# Mutations in a minibinder against a YtzH-like protein

Target, the YtzH-like protein of Bacillus taeanensis: MNKYNLKKGVHFMPINNQDKIKLLHDLLEDHQLDCCGTASECEQIARLALSLIENGQLNYETNEILSQIKEYSISGSSHAELDTHIKNNQQYLTGWVSSLDQLT

Starting binder, 81 residues: SVEEFIDELADKFIKDEEDYAEKLGKDKARKRGIRRAERVAYFKAYLADQFKDIKDPEEARSEIVDFIEKEPAFFEEFLKQ

Structure prediction before any mutation:
């Protein structure tokens, strides 16, 4: 189901935190399900996580999860064996995807 | 046209699916492609709805690029080649 709530209007609505959380969830779920990915996906995941942290709108526990995701993704973006990195983090990915799903 | 521009942006997702076919095997690559196609369809509908009132195609393209560039973390896949 589409979780992105679009408002009608003449002016463009900015991308809100819920939209960013949903995309972050979907990108991590791809890593969880497929056990593979790309450095570009890792860069995007890291930037999404950082953007959410810097907005300052989320509670401490959520920001801790986002920080873990950011560290995972930064490590992945420069990892010589990215698919191994993703496989090694499967337990964390399961937990992160579940936590982000509860927020959307 | 606006639709052609949005379709050009979506071509990146098609390339990503092809790259994964060799890694994942046929079944997983197809399922990943379905998940990504659903996401692309959402973004195309979102952009089409947000910019539906702009009749001039060149104006619409400029506004879409400006909008996407304001949220690079969200639209990164559309901005990279």
């Amino acid at each position: 189901m589409n979780k992105y709530n679009l408002k009608k209007g003449v002016h463009f609505m900015p991308i809100n935190n819920q939209d960013k959380i949903k995309l972050l969830h979907d990108l991590l779920e791809d890593h969880q399900l497929d056990c593979c990915g790309t450095a570009s996906e890792c860069e995007q995941i890291a930037r999404l996580a950082l953007s959410l942290i810097e907005n300052g709108q989320l509670n401490y526990e959520t920001n801790e999860i986002l920080s873990q995701i950011k560290e995972y993704s930064i490590s992945g973006s420069s990892h010589a064996e990215l698919d191994t990195h993703i496989k090694n983090n499967q337990q964390y990915l399961t937990g992160w995807v579940s936590s982000l799903d509860q927020l959307t | 046209s606006v639709e052609e521009f949005i379709d050009e942006l979506a071509d990146k997702f098609i390339k990503d699916e092809e790259d994964y076919a060799e890694k994942l095997g046929k079944d997983k690559a197809r399922k990943r492609g379905i998940r990504r196609a659903e996401r692309v369809a959402y973004f195309k509908a979102y952009l089409a709805d947000q910019f539906k009132d702009i009749k001039d195609p060149e104006e619409a393209r400029s506004e879409i690029v400006d909008f996407i560039e304001k949220e690079p973390a969200f639209f990164e896949e559309f901005l990279k080649q």

The site has a largely nonpolar side, where target Phe12, Ile15 and Leu23 meet the binder's aromatic residues, and an acidic side, where target Asp30, Asp34 and Glu41 pair with arginines from the binder's second helix. Binder helix 1 reaches the target loop at Cys36, and helix 4 begins beside target Gln44 and Arg47. All structures and effects described here come from computation, with no experimental measurement.

Each design is built on, and compared with, the best design so far. Mutated residues always belong to the binder.

## A73G and E76V

Loop residue Ala73 touches target Arg47 and Leu48, and its backbone hydrogen-bonds to Gln44. Glu76, in helix 4, rests against target Gln44 and pairs with Arg47, but lies near the like-charged Glu43.

Predicted binding is essentially unchanged, so the starting design is retained. Gly73 keeps only the backbone bond and Val76 only the Gln44 contact, while binder Arg39 gains contact with target Leu23. Relief from Glu43 repulsion may offset the losses.

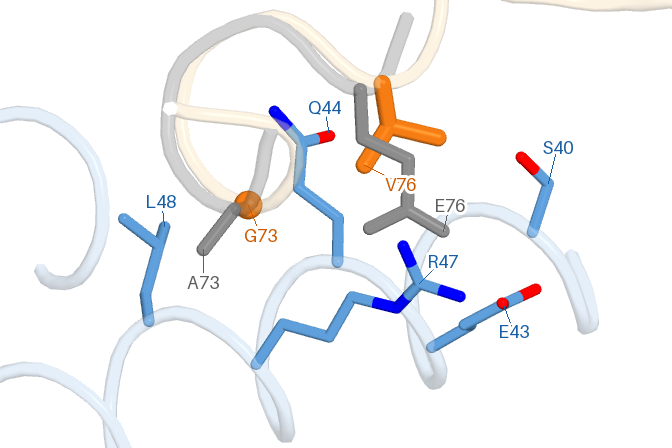
A73G and E76V near target Ser40, Glu43, Gln44, Arg47 and Leu48, with old side chains gray, new ones orange and target residues blue. In every panel, a dashed line is a polar contact in that particular model; the text goes by what most predictions agree on, which may be fewer bonds.

## E71M

Glu71, in the loop before helix 4, lies against target Ile15 and forms a salt bridge with Lys20.

Methionine is predicted to diminish binding and is not kept. The complex cannot be modelled reliably, but a nonpolar side chain plausibly suits the neighbouring lysine poorly.

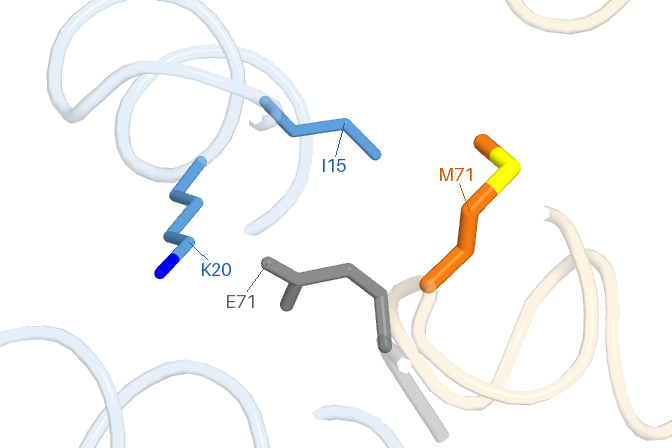
E71M beside target Ile15 and Lys20.

## K23R and E71V

Lys23, in helix 1, touches target Cys36 and pairs with Asp83. Glu71 again starts against target Ile15 and Lys20.

Predicted binding is weaker, and both mutations are dropped. The binder's placement is uncertain. Arginine preserves the charge whereas valine removes a polar group, which makes position 71 the likelier, though unproven, cause.

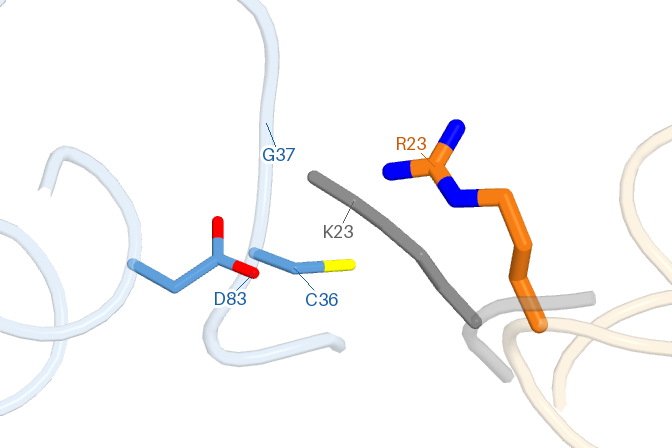
K23R with target Cys36, Gly37 and Asp83.

## R35Y, R36Q and F74Y

In helix 2, Arg35 bridges target Asp30 and Asp34 and touches Leu33, while Arg36 pairs with target Glu41. Phe74, in helix 4, nestles among target Ile15, Asp19, Lys20 and Leu23.

The combination is predicted to diminish binding sharply and is discarded. No dependable binding mode emerges. Removing positive charges from the acidic side could be responsible, as could adding a hydroxyl to an enclosed ring.

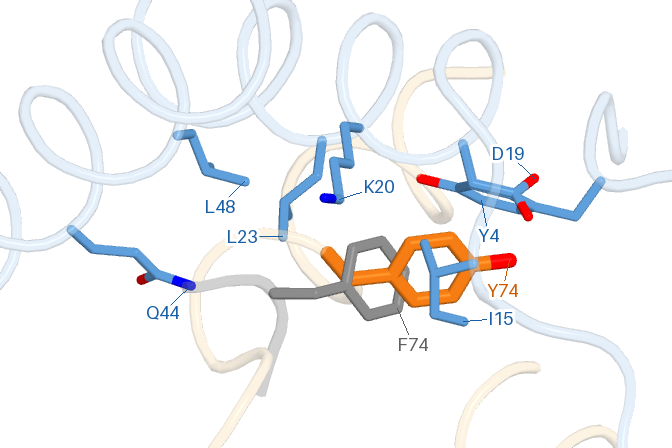
F74Y, superposed on the earlier pose, among target residues including Ile15, Asp19, Lys20 and Leu23.

## Y42W and D49E

Both positions lie in helix 2. Tyr42 only grazes target Asp19, and Asp49 has no consistent partner.

Predicted binding is stronger, making this the best design so far. Trp42 settles against target Asp19, while Glu49 remains unengaged. The larger indole probably covers surface that tyrosine leaves open, although neither mutation is tested alone.

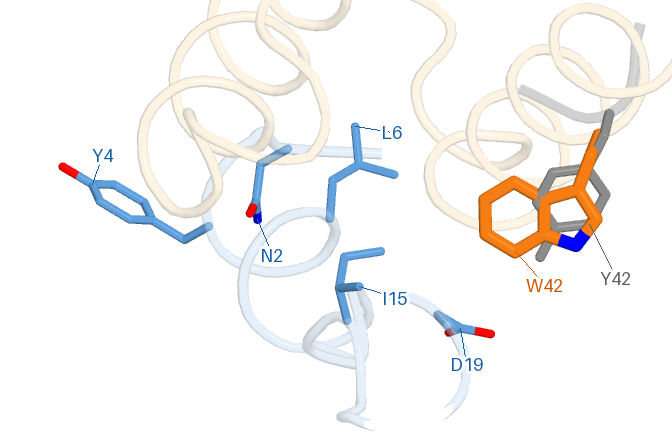
Y42W with target Asn2, Tyr4, Leu6, Ile15 and Asp19.

## E71F and E77D

Glu71 still contacts target Ile15 and Lys20, while Glu77, in helix 4, brushes target Gln44.

This design has much weaker predicted binding and is set aside. Its geometry is unresolved, but the result fits the earlier nonpolar replacements at position 71. A contribution from Asp77 cannot be excluded.

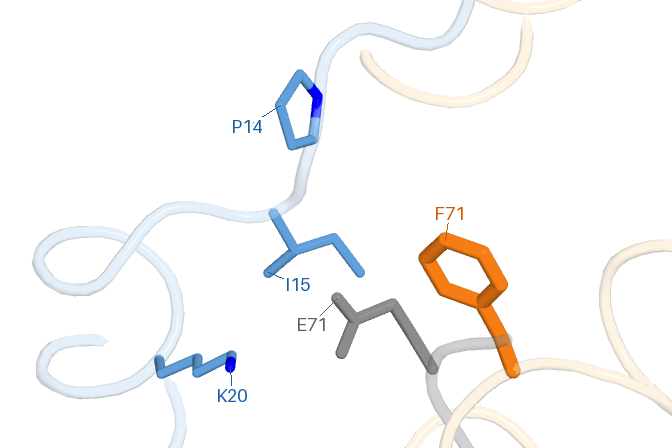
E71F near target Pro14, Ile15 and Lys20.

## Y20F and E71Q

Tyr20, in helix 1, hydrogen-bonds to target Glu41. Glu71 holds its contact with target Ile15 and its salt bridge to Lys20.

Together the mutations are predicted to boost binding, and both are carried forward. Phe20 lies along target Cys36, Gly37 and Thr38, and Gln71 stays against Ile15 without the salt bridge. Binder Arg32 loses its close packing with target Asp30. Shedding the hydroxyl may let the ring fit the loop better, and glutamine's acceptance suggests that position 71 needs polarity more than charge. Their separate shares are unknown.

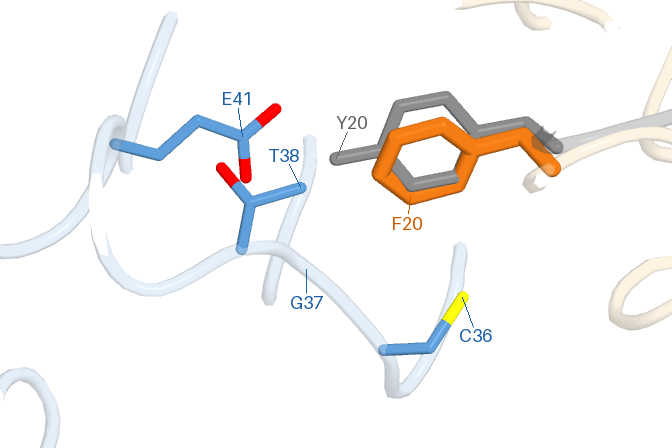
Y20F with target Cys36, Gly37, Thr38 and Glu41.

## R32H and K80N

Arg32, in helix 2, forms salt bridges with target Asp30, Asp34 and Glu41. Lys80, near the binder's C-terminus, hydrogen-bonds to target Ser40.

Predicted binding is far weaker, and neither mutation is kept. The model gives no trustworthy arrangement. Histidine, shorter and mostly neutral, probably cannot span the acidic cluster, though Asn80 may also matter.

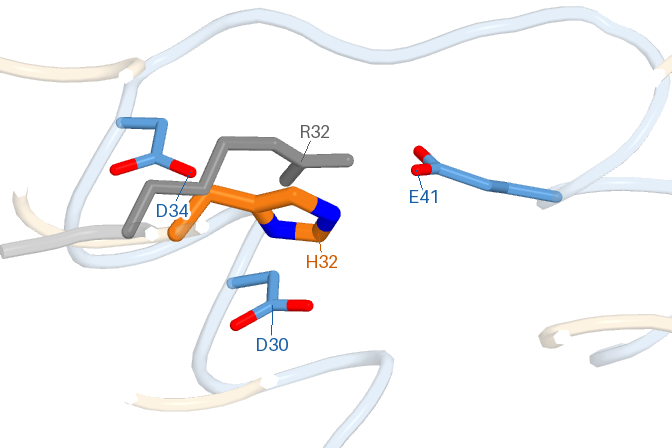
R32H, superposed on the earlier pose, with target Asp30, Asp34 and Glu41.

## E76H

Glu76 sits against target Gln44, between the attraction of Arg47 and the repulsion of Glu43.

This single mutation is predicted to boost binding substantially and joins the best design so far. His76 keeps the Gln44 contact and hydrogen-bonds to both the side chain and backbone of target Ser40. Valine also removed the charge, yet with A73G gave no gain, so the new hydrogen bonds likely matter beyond relieving repulsion.

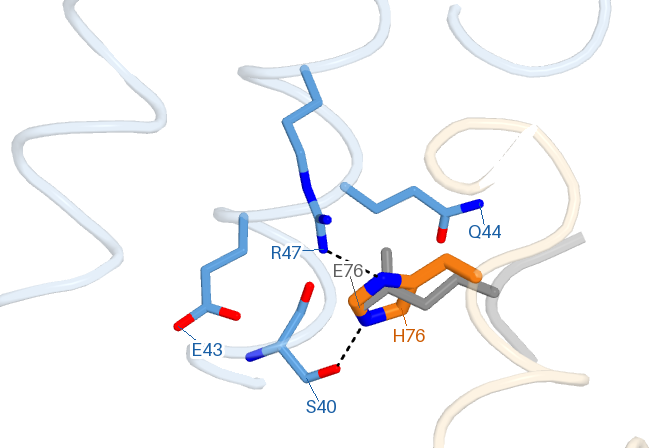
E76H with target Ser40, Glu43, Gln44 and Arg47.

## Q50K and S62K

Gln50, in helix 2, hydrogen-bonds through its backbone to target His11 and also bonds to the backbone of Met13. Ser62, in helix 3, makes no lasting contact.

Much weaker binding is predicted, so the pair is dropped. Neither lysine engages the target, and the binder shifts, separating its Phe43 from target Leu23 and its Ala73 from target Gln44 and Arg47. Gln50 may help hold the binder in register.

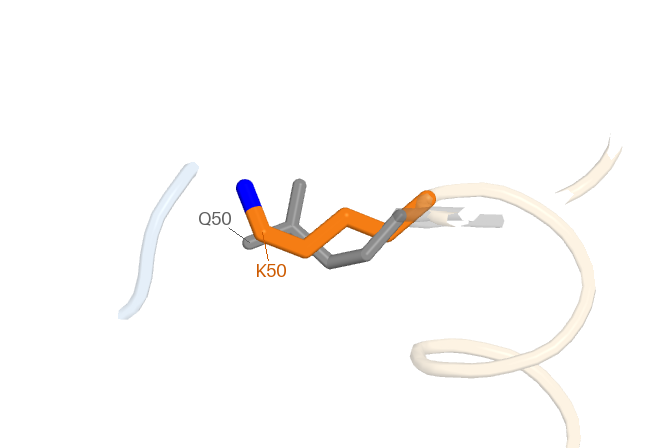
Q50K, with the old binder superposed on the new pose and no target residue near enough to draw.

## E22K, Y46I and I54V

Glu22, in helix 1, has no regular partner. Tyr46, in helix 2, leans on target Ile15, and loop residue Ile54 on target His11.

The three mutations are predicted to boost binding, and all are carried forward. Binder Lys22 stays free, Ile46 only skims target Ile15 and Asp19, and Val54 skims target Phe12. These lighter contacts do not explain the gain.

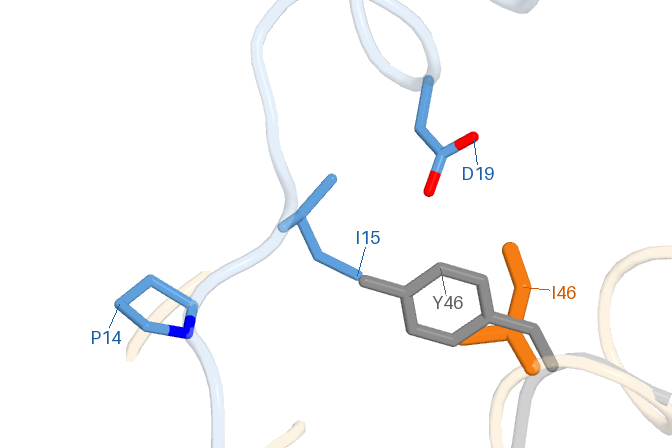
Y46I near target Pro14, Ile15 and Asp19.

## D66K and F67Y

In helix 3, Asp66 forms a salt bridge with target Lys7, and Phe67 rests on target Ile15.

Predicted binding stays about level, and the previous design stands. Lys66 finds no partner, while Tyr67 trades the Ile15 contact for a hydrogen bond to the target's Met13 backbone. The changes may cancel, or each may matter little.

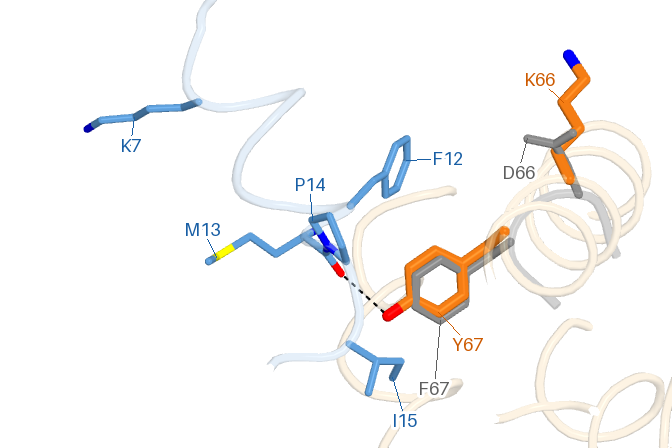
D66K and F67Y with target Lys7, Phe12, Met13, Pro14 and Ile15.

## E17N and Q50K

Glu17, in helix 1, does not engage the target. Gln50 now lies against target Met13 and hydrogen-bonds to its backbone.

The pair is predicted to diminish binding greatly and is not adopted. Neither new residue holds a contact, and the binder moves, parting its Lys23, Ala73 and Phe74 from target Cys36, Gln44 and Asp19, respectively. Losing the Met13 anchor is the likelier cause.

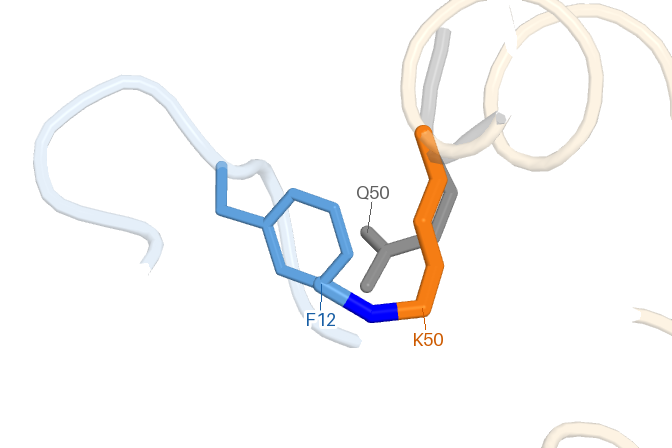
Q50K near target Phe12, with the old binder superposed on the new pose.

## R35K and F74A

Arg35 links target Asp30 and Asp34 and touches Leu33. Phe74 fills the space among target Ile15, Asp19, Lys20 and Leu23.

Predicted binding is considerably weaker, and the design is abandoned. No clear docking position is found. Alanine would leave a cavity, and lysine lacks arginine's broad hydrogen-bonding head, so either could contribute.

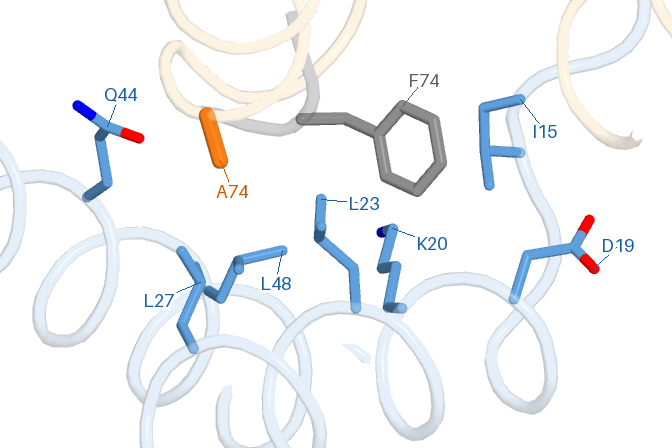
F74A among target residues including Ile15, Asp19, Lys20 and Leu23.

## L24D and K80R

Leu24, in the loop after helix 1, lies against target Asp34. Lys80 at this stage only brushes target Ser40.

These mutations are predicted to diminish binding markedly and are left behind. Asp24 just grazes target Cys36, and Arg80 remains marginal at Ser40. Binder Arg32 gains contact with the Cys36 region, but Phe20 leaves target Gly37 and Thr38, and binder Lys23 leaves Cys36. A carboxylate beside target Asp34 probably disturbs this edge through repulsion.

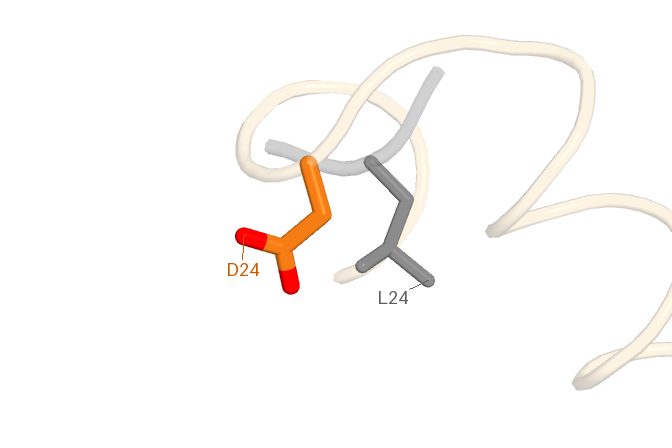
L24D, with the old binder superposed on the new pose and no target residue within drawing range.

## E3D and Q50K

Glu3, early in helix 1, has no stable contact, whereas Gln50 touches target Met13 and bonds to its backbone.

Predicted binding is far weaker, so the best design so far is unchanged. Asp3 stays unengaged, and Lys50 only skims target His11 and Met13. Binder Pro72 gains contact with target Arg47 and Ser51, but Phe67 and Gln71 lose target Ile15, suggesting a disturbance that spreads from position 50.

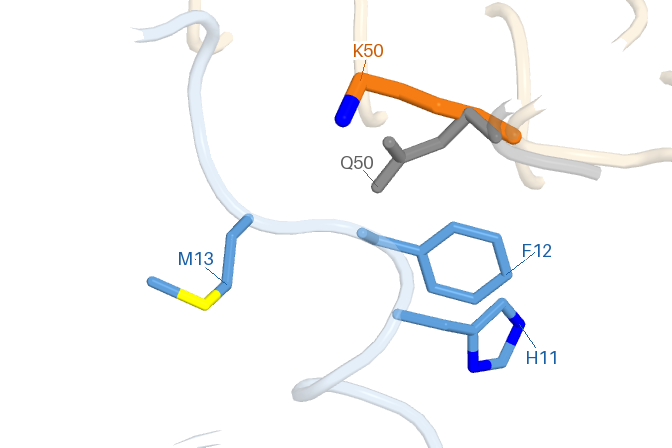
Q50K with target His11, Phe12 and Met13.

## Q50K

Here Gln50, with its contact and backbone hydrogen bond to target Met13, is the only residue mutated.

The mutation is predicted to diminish binding severely and is not kept. Lys50 merely grazes target Val10. Binder Phe74 loses target Asp19 and Lys20, and His76 loses its bond to the target's Ser40 backbone. Q50K therefore suffices for a large loss, perhaps because a flexible, charged side chain holds this loop less well than an amide.

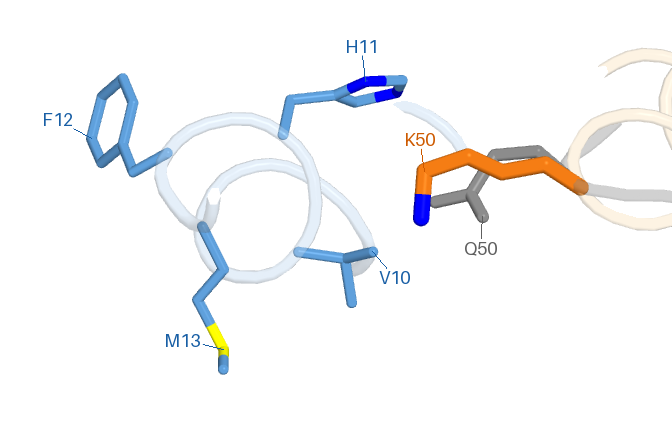
Q50K with target Val10, His11, Phe12 and Met13.

## E17N, Q50K and E77P

Glu17 and Glu77 have no persistent partners in the best design so far, and Gln50 is anchored at target Met13.

Predicted binding is weaker, and the design is not adopted. Asn17 stays free, Pro77 meets target Gln44, and Lys50 retains the Met13 backbone bond but not the packing. The loss is milder than with E17N and Q50K alone, so proline may partly compensate by steadying the start of helix 4.

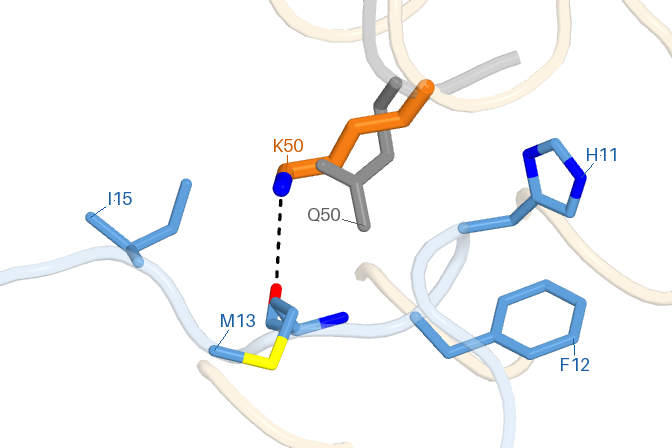
Q50K with target His11, Phe12, Met13 and Ile15.

## The resulting binder

The best design overall carries Y20F, E22K, Y42W, Y46I, D49E, I54V, E71Q and E76H. Its predicted binding is much stronger than that of the starting design, and its interface is modelled with confidence.

Final sequence: SVEEFIDELADKFIKDEEDFAKKLGKDKARKRGIRRAERVAWFKAILAEQFKDVKDPEEARSEIVDFIEKQPAFFHEFLKQ

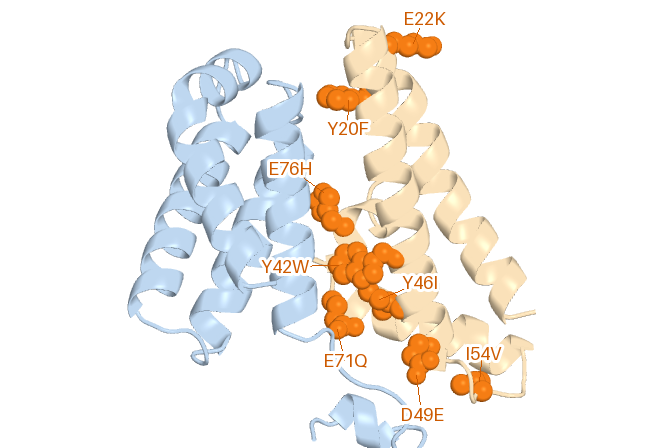
The final complex, with the target pale blue, the binder pale orange and side chains that differ from the start as orange spheres.

## What the predictions favor

On the nonpolar side, the predictions favor aromatic cover: binder Phe51 on target Phe12, Phe67, Phe74 and Phe75 around target Ile15, and Trp42 across target Asp19, Lys22 and Leu23. On the acidic side they favor long, positive side chains, with binder Arg32, Arg35 and Arg39 facing target Asp30, Asp34 and Glu41, and binder Lys23 paired with target Asp83. Binder Phe20 and Leu24 supply nonpolar surface beside the target's Cys36 loop. Much of this evidence comes from modelled contacts or combined mutations.

The clearest preferences, each tested singly, are polar. Position 76 favors histidine, which bonds to target Ser40. Position 50 favors glutamine over lysine at target Met13. Position 71 disfavors methionine and accommodates glutamine, which in the final model bonds to the target's Ile15 backbone.

The predictions argue against lysine at 50 and nonpolar residues at 71. With less certainty, they also argue against an acid at 24 and against replacing Arg32, Arg35 or Phe74.